Mutating a minibinder against a DUF4375 domain-containing protein from Cystobacterineae

Target sequence: MAPEHLPIHIRNALKENRDVLPRALAGQLSFRGMLAFCGNFRIAGIATLFLTGLPEGFHRHLHCSGRAFLYYLQQAPEDALRTSQALPFFDALGAGDFDGAAGIARRSRRTWAQDVEYEEDFLFVEFLMQHFFLDASPAQGEALLERYEKALQGAEDIRLELCRALLRSHEESFNESLERFLAERRDRMEELSEGRTVADELLATEWSFSVEGLALVRLAERKSIPTEVEYLHVPSIARQRPPGPLPEDAWTRPLED

Starting binder sequence: MRARELIRMFEIFYVEKFKSVEDLVNFLKEQGYSKDDFDENDIEILADFQGFSEEELSEFLSR

Structure prediction before any mutation:
Amino acid sequence: MAPEHLPIHIRNALKENRDVLPRALAGQLSFRGMLAFCGNFRIAGIATLFLTGLPEGFHRHLHCSGRAFLYYLQQAPEDALRTSQALPFFDALGAGDFDGAAGIARRSRRTWAQDVEYEEDFLFVEFLMQHFFLDASPAQGEALLERYEKALQGAEDIRLELCRALLRSHEESFNESLERFLAERRDRMEELSEGRTVADELLATEWSFSVEGLALVRLAERKSIPTEVEYLHVPSIARQRPPGPLPEDAWTRPLED
Amino acid sequence: MRARELIRMFEIFYVEKFKSVEDLVNFLKEQGYSKDDFDENDIEILADFQGFSEEELSEFLSR
């Protein structure tokens, strides 16, 4: 990985978003287009962290991702929504923007979009939204995880064990499941890179950083579950709290970082 | 990697945006996937996420 390419990836991601911004503000992006817009903020955020070694720009870009998505959700038709496609929700959590994440949870689709997402992927994200932001009771949380297990039809999915550990506030199970989640993610990323499978900007960023992992750690901390100092692809520098609240509309201004 | 896991990687990470069905199928075949690796639901979900016709995707994948 060549660090001299990080400024290029930041510039490209932010320029693409500046070019698209008028359409984003006008409500003219598709759901897929909005996800790409938010994904550029994630790329710029991780690249900024790697380039500078400082968390502030990273958290700011992730905040922008989440807030842009929340803006989209306030105007999007329900049949365009896929709860499982939750990159910006995890970005909001990674930034420590729990108010933004709660807003996303409230505006997300509550039903499985049957022909356009896998039920287990919907249930993973829906469980997190319900348990942490929508006041689901323990019984309601358990019912979602029973449905999740049935949807797997006997397949293994470490995310189910993560959800169980979070529901039960169980330190040992959480850490074991998170470590396995991150290791399996690393293994899949390595498998993809054995050919021309990963774009250069992703190879420079998400290849060695898991925003989902960071988000899961922050959720565990919100429940006072003891966590480790470091996890694979979730460095301690990224876990620092951002200074004070960022403007909700920060995503609408040209970002020069 | 199982086909479902690859599709999930696209959806979660937005790893690759394809300009055409042919580009997507060439990528999948380069990675060693064939039509038999995808059930009907996999094709529907992949086509929806990429914005392609599922009939066209299924046809190209069968070549």
């Amino acid at each position: 990985m060549a660090p001299e390419h990080l400024p290029i990836h930041i510039r490209n991601a932010l320029k693409e978003n500046r070019d698209v911004l008028p359409r984003a503000l006008a409500g003219q992006l598709s759901f897929r287009g909005m996800l790409a817009f938010c994904g550029n903020f994630r790329i710029a955020g991780i690249a900024t962290l790697f380039l500078t070694g400082l968390p502030e720009g990273f958290h700011r870009h992730l905040h922008c991702s989440g807030r842009a998505f929340l803006y989209y959700l306030q105007q999007a038709p329900e049949d365009a929504l896929r709860t499982s496609q939750a990159l910006p929700f995890f970005d909001a959590l990674g930034a420590g923007d729990f108010d933004g994440a709660a807003g996303i949870a409230r505006r997300s689709r509550r039903t499985w979009a049957q022909d356009v997402e896998y039920e287990e992927d919907f249930l993973f994200v829906e469980f997190l939204m319900q348990h942490f932001f929508l006041d689901a009771s323990p019984a309601q949380g358990e019912a979602l995880l029973e449905r999740y297990e049935k949807a797997l039809q006997g397949a293994e999915d470490i995310r189910l064990e993560l959800c169980r550990a979070l529901l039960r506030s169980h330190e040992e199970s959480f850490n074991e499941s998170l470590e396995r989640f991150l290791a399996e993610r690393r293994d899949r990323m390595e498998e993809l890179s054995e050919g021309r499978t990963v774009a250069d900007e992703l190879l420079a960023t998400e290849w060695s950083f898991s925003v989902e992992g960071l988000a899961l750690v922050r959720l565990a901390e919100r429940k006072s579950i003891p966590t480790e100092v470091e996890y694979l692809h979730v460095p301690s520098i990224a876990r620092q709290r951002p200074p004070g609240p960022l403007p909700e509309d920060a995503w609408t201004r040209p970002l020069e970082d | 990697m199982r086909a479902r896991e690859l599709i999930r990687m696209f959806e979660i990470f937005y790893v690759e945006k394809f300009k055409s069905v042919e580009d997507l199928v060439n990528f999948l075949k380069e990675q060693g996937y064939s039509k038999d690796d995808f059930d009907e639901n996999d094709i529907e979900i992949l086509a929806d996420f990429q914005g392609f016709s599922e009939e066209e995707l299924s046809e190209f994948l069968s070549r």

All structures and binding outcomes here come from computation, not from experimental measurement.

1. The first mutant combines F27I and E44I. Binder F27 rests against target T197, and binder E44 sits near the like-charged target D115. The mutant ranks level with the starting design, which is kept. I27 still meets T197 and I44 only grazes D115, so removing that acid brings no evident gain in this pairing.

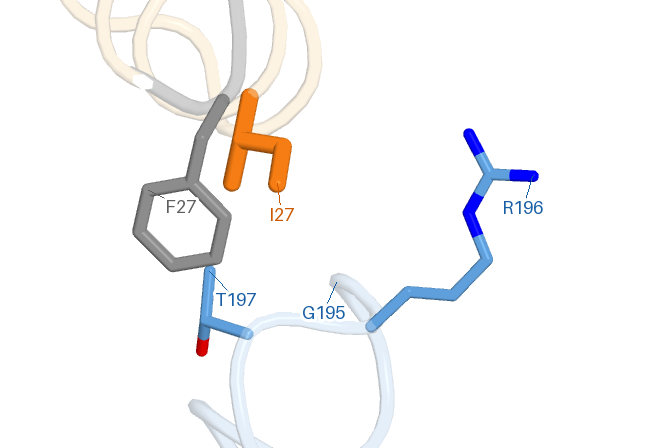
F27I beside target G195, R196 and T197, with the old side chain gray, the new one orange and target residues blue. Here and below, any dashes link polar atoms that lie close in one sampled model; the text counts only contacts that most of the models share.

2. Next come I7L and E30W. Binder I7 lies against target Y118, while E30 has no stable partner. The mutant scores below the starting design and is dropped. L7 keeps the Y118 contact and W30 hydrogen-bonds to the backbone of target G195. However, the binder loses M1's backbone hydrogen bond to target E191 and E5's salt bridge to target R188, which may outweigh the gain.

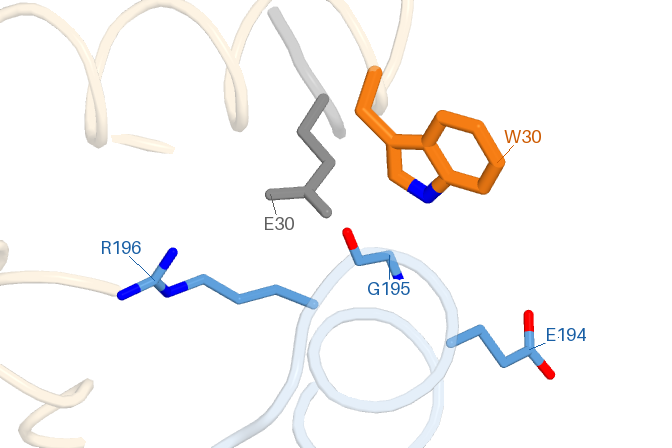
E30W with target E194, G195 and R196.

3. E11R and D48V replace two binder acids: E11, near target D121, and D48, which forms a salt bridge with target R82 and touches V116. The predicted effect is negative. R11 reaches target S84 and Q85, but V48 keeps only the V116 contact, and binder F49 leaves Q85. Losing the R82 salt bridge is a plausible cost.

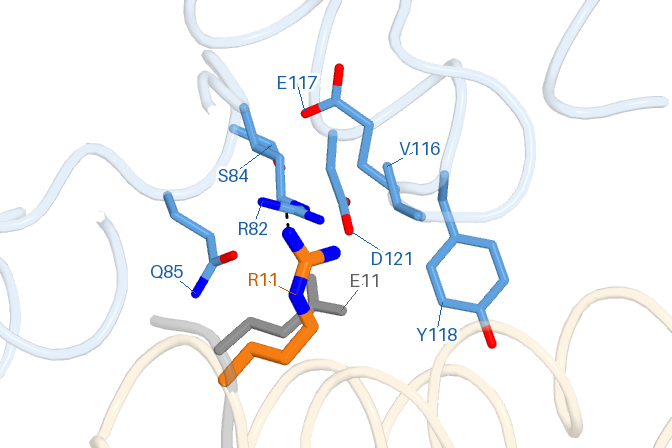
E11R among target R82, S84, Q85, Y118 and D121.

4. L6F and K17F alter binder residues that only brush target L192 and R32, respectively. This mutant is inferior by the score. F6 now presses against L192, and F17 skims target A199. The contacts do not explain the decline.

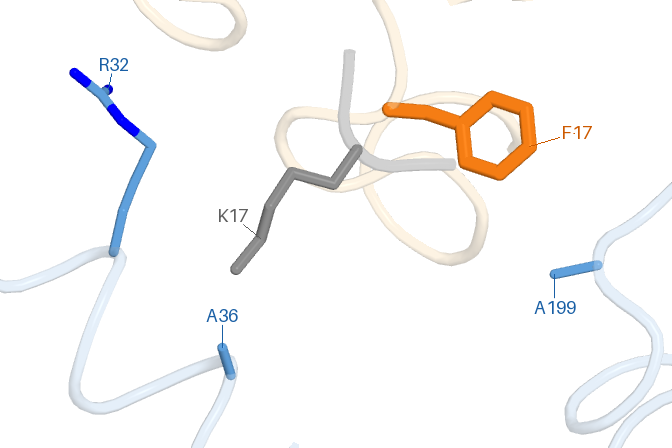
K17F with target R32, A36 and A199.

5. R8E comes with F13D. Binder R8 forms salt bridges with target E120 and D121, close to R159, while F13 lightly touches target R185, L202, E206 and E212. The pair is predicted to diminish binding sharply. No reliable pose emerges, so the new contacts are unknown. Both mutations put an acid near target acids, making repulsion a likely cause.

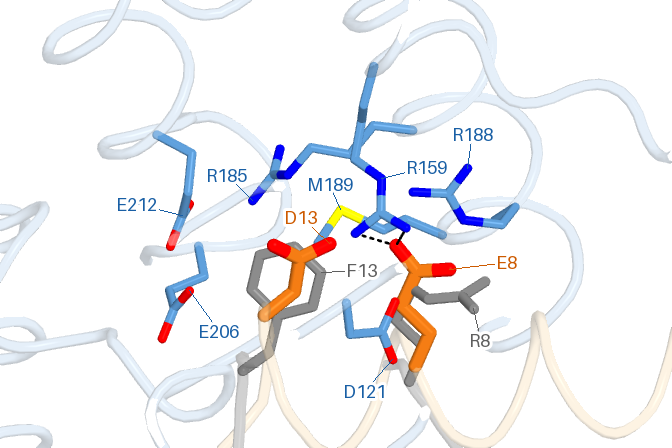
F13D and R8E with target D121, R159, R185, E206 and E212.

6. This mutant carries Q31M and E44K. Binder Q31 grazes target L192 and G195 to T197, and E44 faces target D115. It ranks better than the start and becomes the best design so far, carrying both mutations forward. M31 settles against L192 and K44 against D115. A nonpolar side chain on a leucine and a base beside an acid are both sensible matches, though their shares cannot be separated.

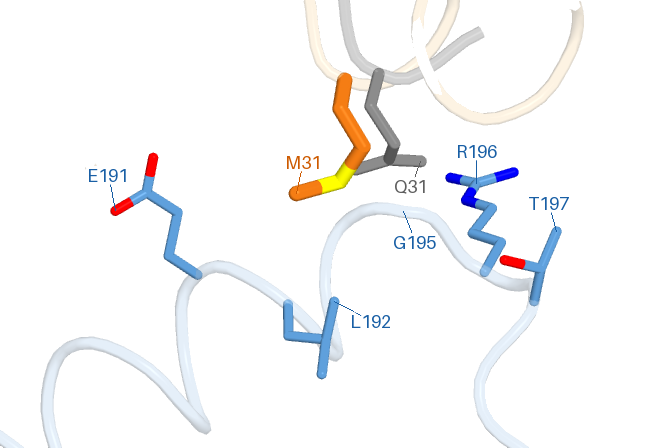
Q31M with target E191, L192, G195, R196 and T197.

7. R2F and F10W change binder R2, in faint contact with target A155 and E156, and F10, which has no lasting contact. The result scores below the best design so far. F2 finds no partner, and W10 just reaches target L192 and T197. Binder K44 and D48 gain salt bridges, but M31 comes off L192, perhaps displaced by the larger ring.

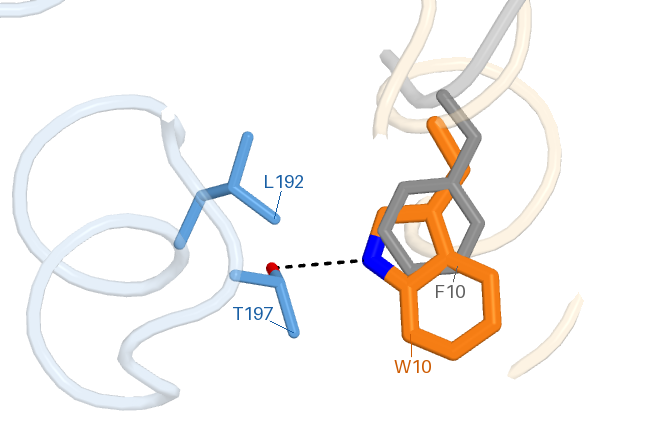
F10W with target L192 and T197.

8. M31N and K44E replace the binder residues lying against target L192 and D115. The mutant ranks worse. N31 makes only glancing contact with L192 and G195, and E44 again puts an acid beside D115. This fits the reading of mutant 6, although both positions again change together.

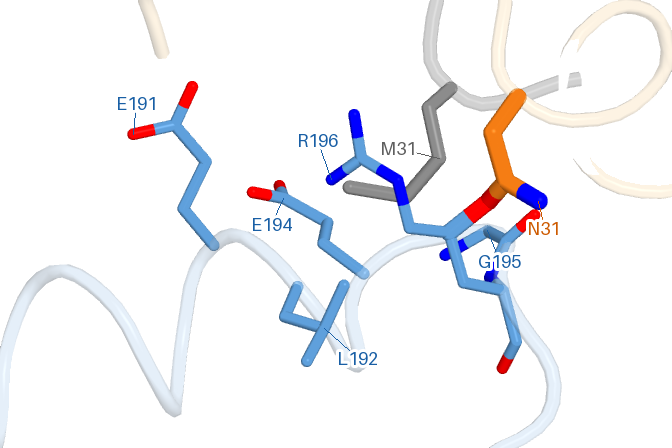
M31N with target E191, L192, G195 and R196.

9. M31L is paired with D42F. Binder M31 contacts target L192, and D42 hydrogen-bonds to target Y118. The predicted effect on binding is negative. L31 stays on L192, while F42 bonds to Y118 through backbone, and binder R8 loses its salt bridge to target E120. The missing aspartate may matter, but M31L could also contribute.

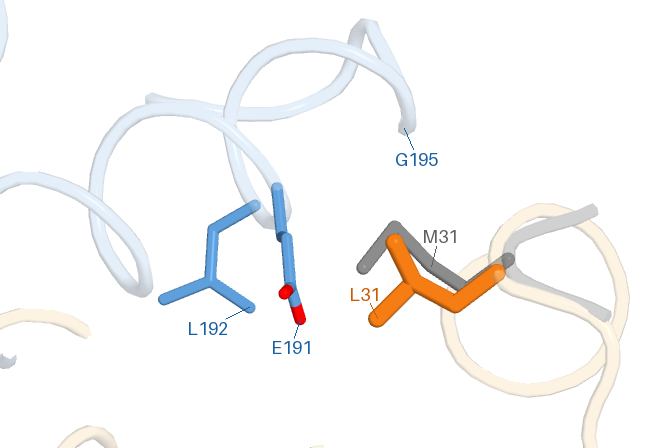
M31L with target E191, L192 and G195.

10. I12L and I45V are conservative swaps. Binder I12 brushes target L87 and E206, and I45 lies across target V116, E117 and Y118. The score is essentially unchanged, and neither is adopted. L12 still makes only light contacts, and V45 covers the same stretch, suggesting that a smaller branched side chain suffices there.

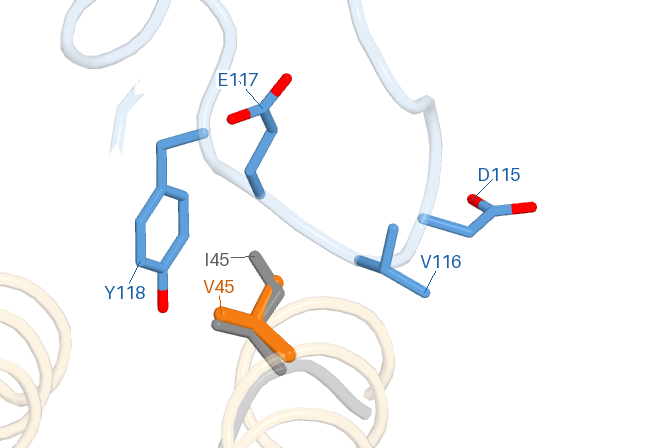
I45V against target D115, V116, E117 and Y118.

11. Here the mutations are R8Q and K17R. Binder R8 pairs with target E120 and D121, while K17 has no consistent partner. The mutant ranks about even with the best design so far, which stays. Q8 hydrogen-bonds to both acids and touches target Y118, and R17 approaches the like-charged target R32. A neutral donor apparently can serve at position 8, perhaps helped by ending the repulsion from target R159.

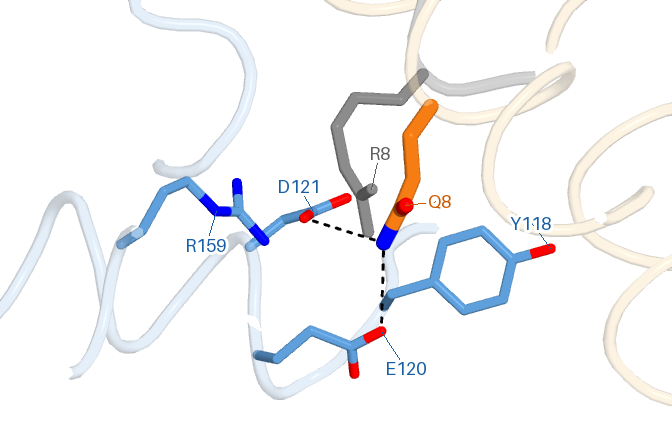
R8Q with target Y118, E120, D121 and R159.

12. K17Y and D42K change the unengaged binder K17 and D42, the hydrogen-bond partner of target Y118. The mutant is far inferior by the score. Y17 is also unengaged, and K42 scarcely reaches Y118. The lost hydrogen bond is the more obvious suspect, since position 17 has no stable contact either way.

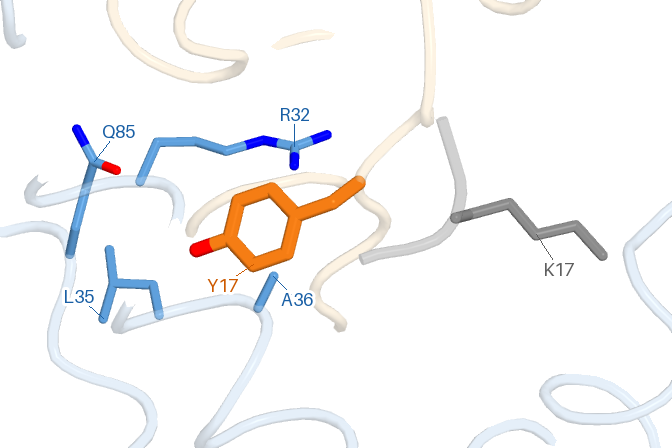
K17Y with target R32, L35, A36 and Q85, the old binder laid onto the new pose.

13. R4Y accompanies Q50H. Binder R4 lies on target Y118 and forms a salt bridge with E120, while Q50 skims target R32. Binding is predicted to diminish. Y4 touches both former partners, with a hydrogen bond replacing the salt bridge, and H50 stays peripheral. The pose shifts, pulling binder M1 and E5 off target R188, so R4 may help hold the first helix in place.

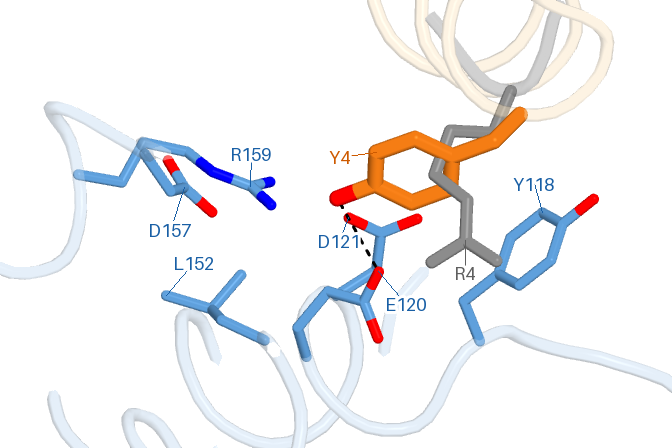
R4Y with target Y118, E120, D121 and R159.

14. K44Y and I45E alter neighbors in the binder's third helix, which contact target D115 and V116 to Y118, respectively. The mutant scores far below the best design so far. Its pose is too uncertain to read. Plausibly, E45 suits neither the nonpolar surfaces of V116 and Y118 nor the acidic E117, while Y44 removes a complementary charge.

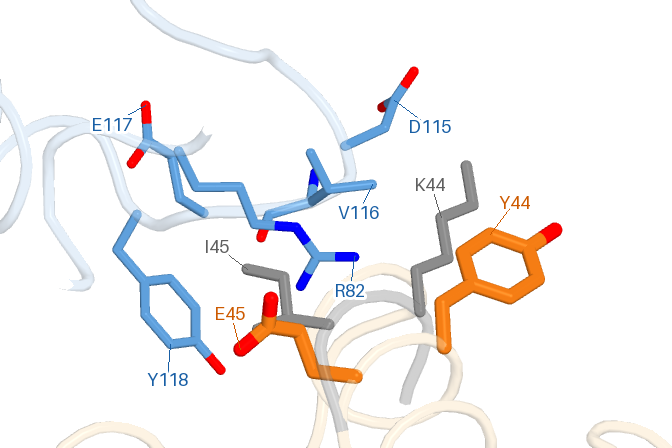
I45E and K44Y with target R82 and D115 to Y118.

15. D42V and I45R replace the binder's D42, bonded to target Y118, and I45, resting on V116 to Y118. The predicted effect is strongly negative. V42 touches Y118 without a hydrogen bond. R45 keeps its neighbors and bonds to the V116 backbone, but binder D48 loses its salt bridge to target R82. Either the missing aspartate or a charge on this partly nonpolar patch could be responsible.

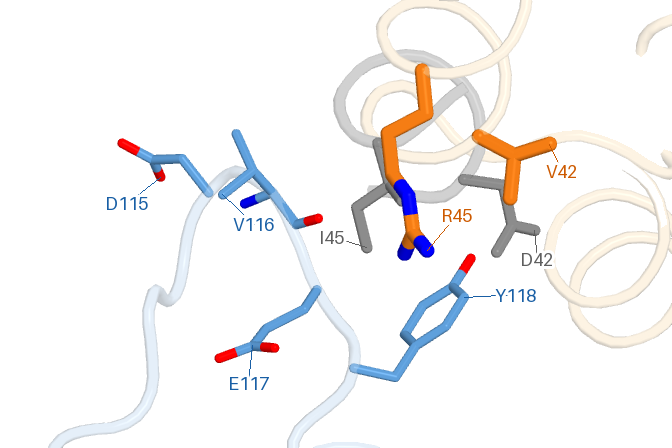
I45R and D42V with target D115 to Y118.

16. E5D is combined with F13Y. In the best design so far, binder E5 touches target R188, and F13 lies against target M189, L202 and E206. The mutant is superior by the score, and both mutations are kept. D5 forms a salt bridge with R188. Y13 retains M189 and E206 and hydrogen-bonds to target E212, while binder K44 gains a salt bridge to target D115. The shorter acid and the added hydroxyl may both help.

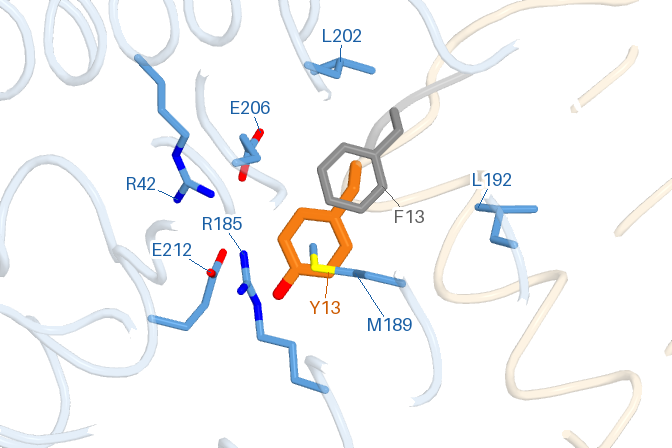
F13Y with target M189, L202, E206 and E212.

17. E30D and D42I change binder E30, now in a salt bridge with target R196, and D42, bonded to target Y118. The mutant ranks much worse. D30 loses steady contact, probably for lack of reach, and I42 touches Y118 and bonds to it through backbone. Salt bridges from binder D5 to target R188 and binder R8 to target E120 also disappear, suggesting wider disruption.

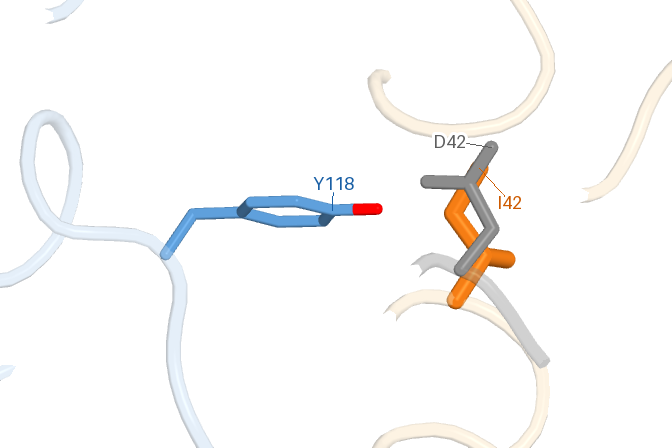
D42I beside target Y118.

The overall best is mutant 16, carrying E5D, F13Y, Q31M and E44K. It ranks better than the start, and its interface is predicted with confidence.

Final binder sequence: MRARDLIRMFEIYYVEKFKSVEDLVNFLKEMGYSKDDFDENDIKILADFQGFSEEELSEFLSR

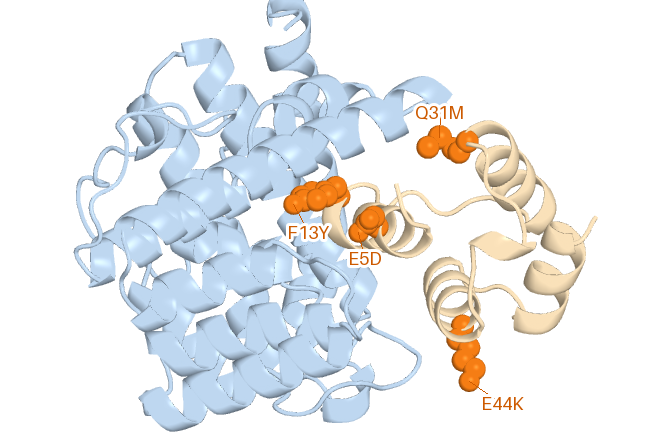
The final complex, with the target pale blue, the binder pale orange and side chains that differ from the start as orange spheres.

The predictions favor a binder that covers two target regions, though paired mutations make each positional preference an inference. Around target D115 to D121, they favor lysine at binder position 44, arginine at 4, and arginine or glutamine at 8 to meet the acids. Target Y118 is flanked by binder I7, a branched nonpolar residue at 45 and a hydrogen-bonding aspartate at 42. Nearby, binder D48 pairs with target R32 and R82.

Around target R188 to E212, the predictions favor nonpolar contact with L192 from binder M1, M9, F27 and M31. Aspartate at 5 meets target R188, glutamate at 30 reaches R196, and tyrosine at 13 both rests on M189 and bonds to E212.

The changes to avoid are acids at binder positions 8, 13 and 44, either charge at 45, and replacing D42, since every mutant lacking that aspartate scores lower. Large aromatics at the weakly engaged positions 2, 6, 10 and 17 bring no predicted benefit, even when they add contact.